Scientist: The target is the eukaryotic small ribosomal subunit protein uS10.

Target sequence: MSAPPIKPTKTAETEGEVIHRIRITLTSRNVQAVEKVCAELKNKALDKNLKVSGPVRMPTKILKLLVRKSPCGEGTNTYDRFQMRIHKRVLDLHSPSEVVRQLTNISIDAGVDVEVIIAN

Starting minibinder: PDWEKVIEGMNLVLVRLMMEYVIEYIEKYERMLREGKGDEEEIRYKIRIFKEVLEYLKRLYEELKREEQ

Co-folded model of the target and the binder:
């Protein structure tokens, strides 16, 4: 009778199973782009059965640049006001960090800045 | 100039977004010069100012990058 021991062929699993509360902040000058990316991230997270909260729409931040209208200082105090609008959305999810990296790879070309913070 | 004060308080993300914004305006004004649209002298003035803003933003960006690391 032979009774060979059979070694498990699986390697030890990594520590990527730890579930973190993760906050994803999306920032853009383009409201349509930030909403698109936000919806895509939420849908992908739900497809992976992650708990998702949000999106929270932060108040639009407006940055103002004042530039004189007259080039030569003709004594007029009139200015052009250039406004840049900043749109920010926040998503919270419970996920391993590795899964979040996979989810966030999609947004670089959309003009959306993605910031990921482990929140507790 | 008032624009320096607005820019001075910005973080890295806002600086990058403002650089993109300013570049878009520079390109718009340069296109207007080529097409002969608008007041040439006023447009050249705007381009000069926006290029000064862009150079300030570039220096600030590099400074903030160093502080991040």
């Amino acid at each position: 009778m032979s009774a060979p021991p059979i070694k498990p062929t699986k390697t030890a699993e990594t520590e990527g199973e730890v579930i973190h509360r993760i906050r994803i902040t999306l920032t853009s000058r383009n409201v349509q782009a930030v909403e698109k990316v936000c919806a895509e991230l939420k849908n992908k997270a739900l497809d992976k059965n992650l708990k998702v909260s949000g999106p929270v729409r932060m108040p639009t931040k407006i940055l103002k640049l004042l530039v004189r209208k007259s080039p030569c200082g003709e004594g007029t105090n009139t200015y052009d006001r250039f406004q840049m609008r900043i749109h920010k959305r926040v998503l919270d999810l419970h996920s391993p960090s590795e899964v979040v990296r996979q989810l966030t790879n999609i947004s670089i070309d959309a003009g959306v800045d993605v910031e990921v913070i482990i929140a507790n | 100039p008032d624009w320096e004060k607005v820019i001075e308080g910005m973080n890295l993300v806002l600086v990058r977004l403002m650089m993109e914004y300013v570049i878009e305006y520079i390109e718009k004004y340069e296109r207007m010069l080529r097409e002969g649209k608008g007041d040439e002298e006023e447009i050249r003035y705007k381009i000069r100012i926006f290029k000064e803003v862009l150079e300030y933003l570039k220096r600030l960006y590099e400074e903030l990058k160093r502080e991040e690391q």

Colleague: All structures and effects discussed here come from computational prediction, not from measurement.

Scientist: What happens in the first trial, L17V+F50A?

Colleague: Predicted binding is far weaker. In the starting binder, Leu17 on helix 2 rests against the target's Arg29 and Met84, and Phe50 on helix 3 against its Phe82. With both shortened, no reliable complex emerges. Lost hydrophobic contact is a likely cause, though neither change can be blamed alone.

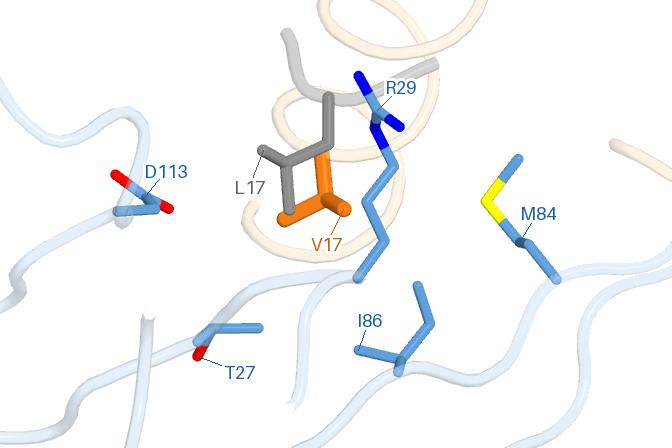
L17V near target Thr27, Arg29, Met84, Ile86 and Asp113, with the old side chain gray, the new one orange and target residues blue. Throughout, dashed lines are the polar contacts of just the one model drawn; the description keeps to bonds found in a majority of the models.

Scientist: How about M18F+F50E?

Colleague: The calculation strongly disfavors it. The binder's Met18, on helix 2, lies against target Leu63, Leu65 and Met84. The pair puts a rigid ring there and a charge where Phe50 meets target Phe82. Either could disturb these nonpolar contacts, but the resulting placement is too uncertain to tell.

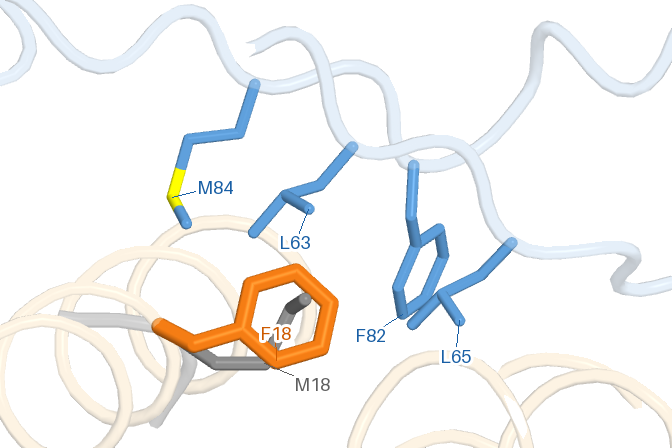
M18F with target Leu63, Leu65, Phe82 and Met84.

Scientist: And R16K, on helix 2?

Colleague: Predicted binding is about the same. Lysine keeps the salt bridge that arginine makes to target Asp113, so either positive side chain seems to serve. The starting design remains the parent sequence.

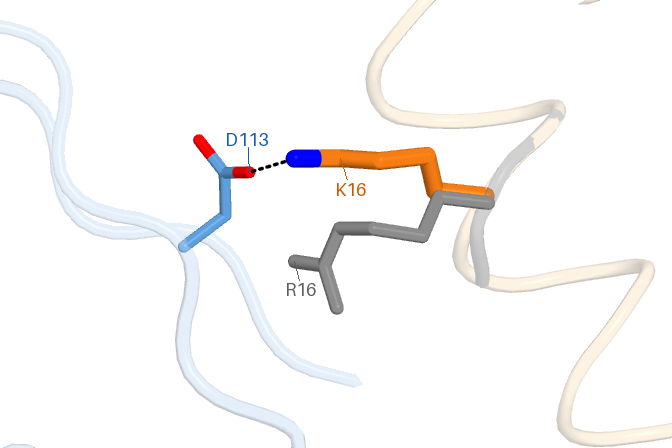
R16K with target Asp113.

Scientist: What does L14I+M18F do?

Colleague: It is disfavored by the calculation. On helix 2, the binder's Leu14 touches target Leu63 and Ile86, whereas isoleucine keeps only Ile86. Phe18 holds on to target Leu65 and Met84 but also loses Leu63. Leaving that leucine less covered may be the cost. Since Phe18 still allows a defined complex here, F50E probably contributed to the earlier collapse.

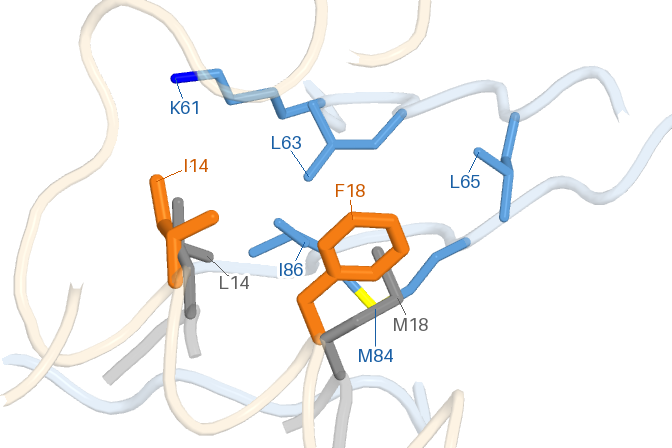
L14I+M18F with target Lys61, Leu63, Leu65, Met84 and Ile86.

Scientist: What about E42D+K46R, on helix 3?

Colleague: Predicted binding weakens. The binder's Glu42 sits near the like-charged target Asp80, while Asp42 touches target Ser70 instead. Arg46 preserves Lys46's salt bridge to Asp80, but gives up its packing against target Val67, Asp80 and Phe82 and approaches the positive target Lys69. Binder Leu14 also slips off target Leu63. Keeping the charges apparently isn't enough when packing suffers.

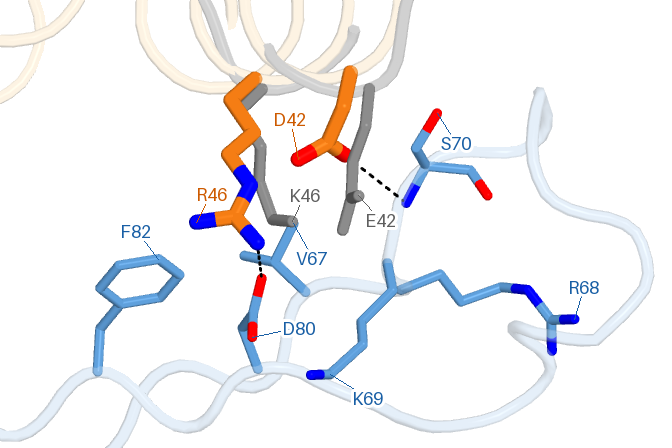
E42D+K46R with target Val67, Arg68, Lys69, Ser70, Asp80 and Phe82.

Scientist: How does Y21R+I49L fare?

Colleague: It is heavily disfavored by the calculation, with no dependable binding position. The binder's Tyr21, on helix 2, lies against target Arg29, Phe82, Gln83 and Met84 and hydrogen-bonds to Gln83's backbone. Its Ile49, on helix 3, touches target Val67. Trading a ring for a positive charge beside Arg29 looks costly, but I49L could also matter.

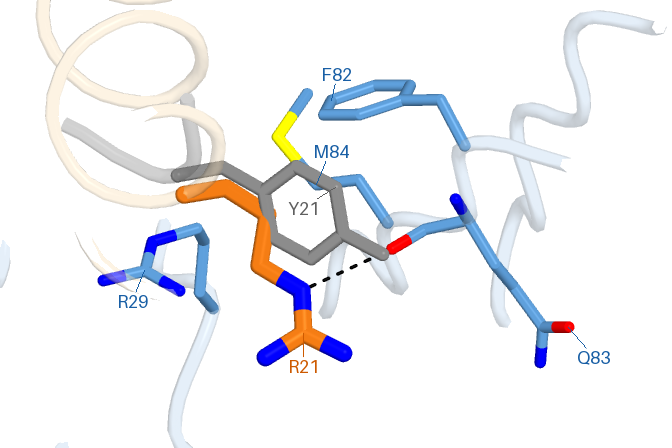
Y21R with target Arg29, Phe82, Gln83 and Met84.

Scientist: What if F50M is the only change?

Colleague: Predicted binding is weaker. Methionine still reaches target Phe82, yet the binder's Lys46 loses its packing against target Val67, Asp80 and Phe82. I infer that the Phe50 ring helps seat this part of helix 3 in a way a flexible chain cannot.

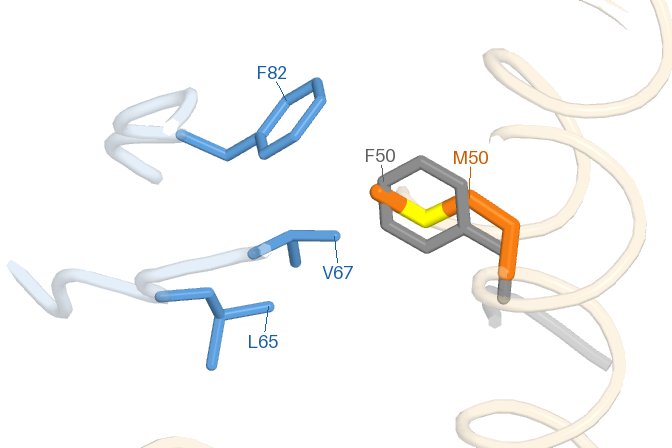
F50M with target Leu65, Val67 and Phe82.

Scientist: And M18Y?

Colleague: This change alone makes predicted binding far weaker, leaving no trustworthy arrangement. Methionine can bend to fit among target Leu63, Leu65 and Met84. Tyrosine is rigid and brings a polar hydroxyl to that greasy patch, which might explain why it fares worse than phenylalanine did alongside L14I.

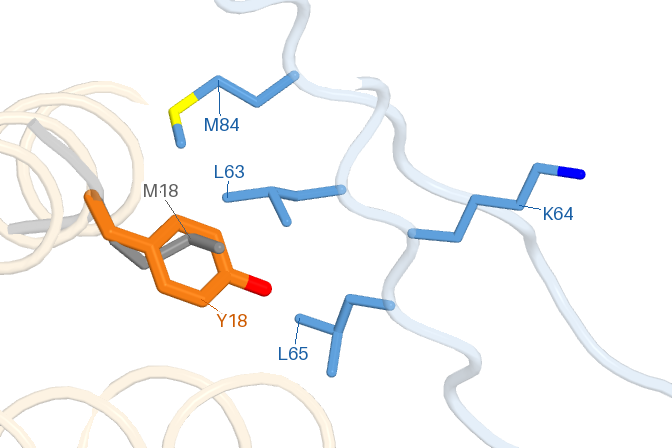
M18Y with target Leu63, Lys64, Leu65 and Met84.

Scientist: What comes of V6T+E24L?

Colleague: The calculation shows little difference. On helix 1, Val6's contact with target Leu65 gives way to a hydrogen bond from Thr6 to the backbone of target Lys64. On helix 2, Leu24 only grazes target Arg29, and the salt bridges to it from binder Glu24 and Glu20 both disappear. Either those bridges add little or the new bond compensates. The parent sequence is still the starting design.

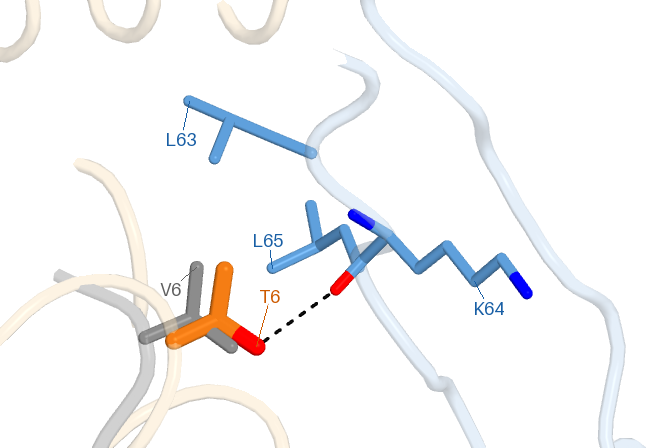
V6T with target Leu63, Lys64 and Leu65.

Scientist: How does L17F do?

Colleague: It is favored by the calculation. Phenylalanine keeps leucine's contacts with target Arg29 and Met84 and extends to Thr27, Ser28, Ile86 and Asp113. The broad ring seems to fill space that leucine leaves open over the target's strands. This variant becomes the parent sequence.

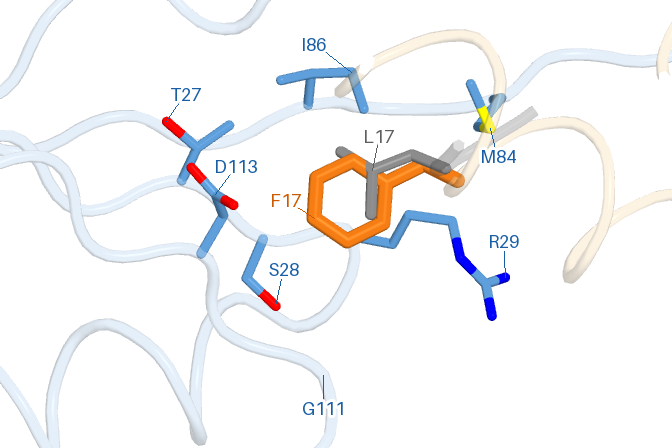
L17F with target Thr27, Ser28, Arg29, Met84, Ile86, Gly111 and Asp113.

Scientist: And E24D on that background?

Colleague: Predicted binding is essentially unchanged. Though shorter than glutamate, aspartate still forms the salt bridge with target Arg29. The parent sequence keeps Glu24.

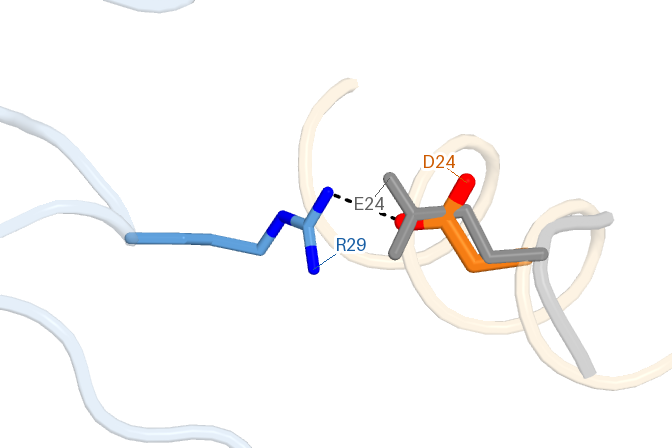
E24D with target Arg29.

Scientist: What about D2P+Y21F?

Colleague: Predicted binding is stronger. At the start of helix 1, the binder's Asp2 hardly meets target Leu66 and Tyr79, whereas proline's nonpolar ring settles against both. Phe21 retains tyrosine's packing against target Arg29, Phe82, Gln83 and Met84 without the backbone hydrogen bond, so that bond appears dispensable. The credit can't be divided between the changes, and both enter the parent sequence.

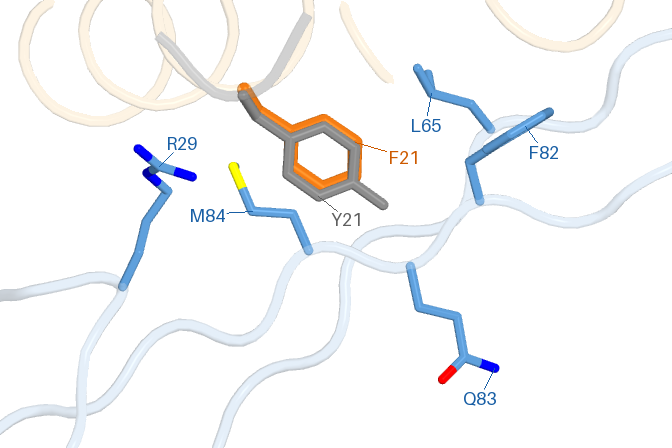
Y21F with target Arg29, Leu65, Phe82, Gln83 and Met84.

Scientist: What is the effect of V6A?

Colleague: The calculation has no real preference. In the current parent sequence, Val6 only brushes target Lys64, and alanine does likewise, so there is probably little to lose. Valine stays.

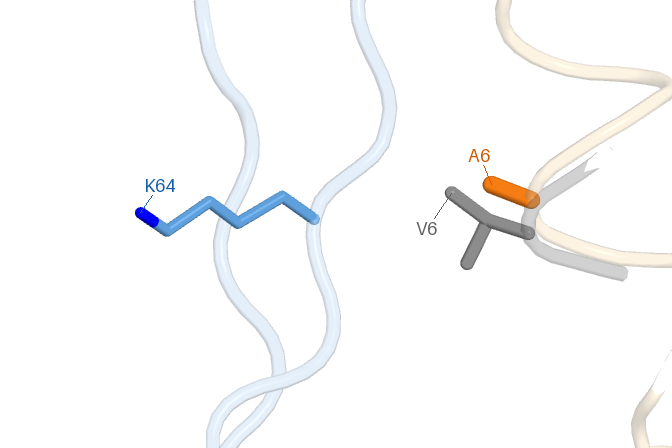
V6A with target Lys64.

Scientist: And Y45N, on helix 3?

Colleague: Predicted binding holds about level. Tyr45 lies along target Arg68, Lys69, Ser70 and Pro71 and hydrogen-bonds to Arg68's backbone. Asparagine keeps that bond but packs only against Pro71, suggesting that the ring's wider coverage adds little. The change isn't carried forward.

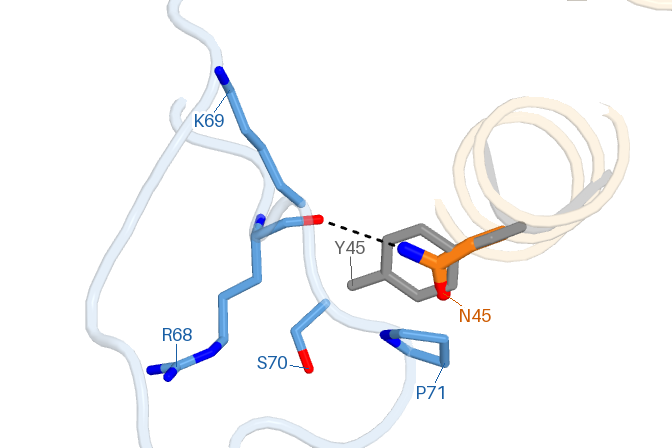
Y45N with target Arg68, Lys69, Ser70 and Pro71.

Scientist: What does the charge reversal E52R do?

Colleague: It is neither favored nor disfavored by the calculation. Neither side chain at this helix 3 position makes a consistent contact with the target, which likely explains the indifference. Glu52 remains.

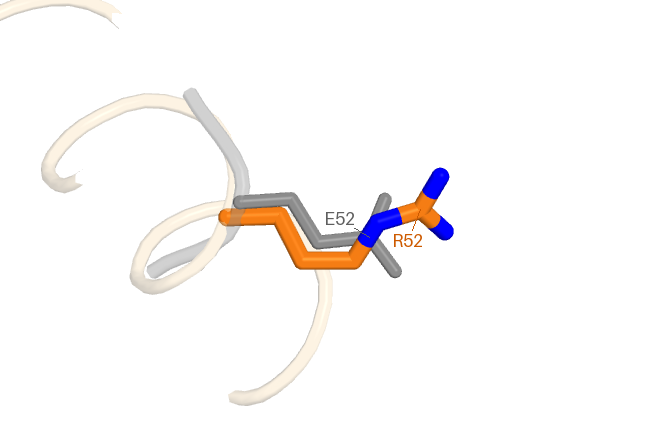
E52R, with no target residue close enough to be drawn.

Scientist: And E42P?

Colleague: There is little change in predicted binding. Proline removes the binder's negative charge near target Asp80 and makes no lasting contact of its own. That repulsion may be mild, or its relief offset by proline's constraint on the helix. Glu42 is kept.

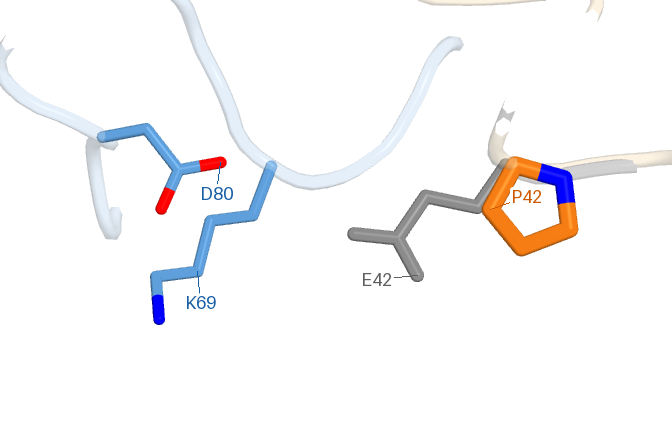
E42P with target Lys69 and Asp80.

Scientist: Which design is best overall?

Colleague: The one carrying D2P+L17F+Y21F. Its predicted binding is far stronger than the starting design's, and its interface is modelled with confidence.

Final sequence: PPWEKVIEGMNLVLVRFMMEFVIEYIEKYERMLREGKGDEEEIRYKIRIFKEVLEYLKRLYEELKREEQ

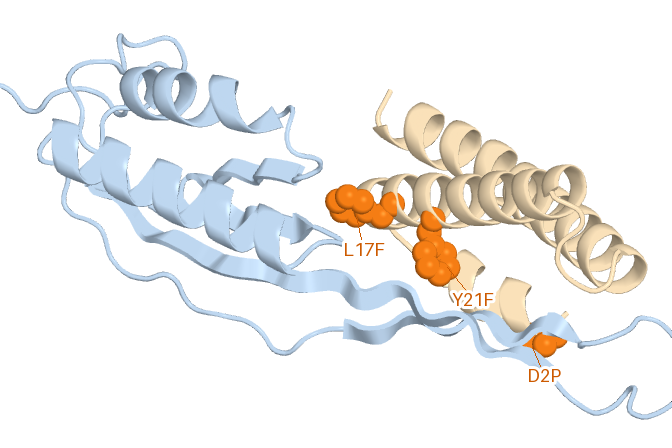
The final complex, with the target pale blue, the binder pale orange and side chains that differ from the start as orange spheres.

Scientist: So what does this target want from a binder?

Colleague: The predictions favor close nonpolar packing across its strands. On the binder, that means phenylalanine at 17 to span target Thr27 to Arg29, Met84 and Ile86, and phenylalanine at 50 against target Phe82. Flexible methionine is preferred at 18, beside target Met84. The best design also has Leu14 on target Leu63 and Ile86, an aromatic ring at 21, Pro2 against target Leu66 and Tyr79, and Lys46 both packing and pairing with target Asp80, though the evidence for these comes mainly from paired changes.

Elsewhere the calculation is tolerant. Lysine or arginine suits binder position 16, either acid suits 24, and positions 6, 42, 45 and 52 accept the single substitutions tried. The predictions argue against tyrosine at 18 and methionine at 50. Less directly, they warn against shrinking the side chains at 17 and 50, putting charge at 21 or 50, and uncovering target Leu63.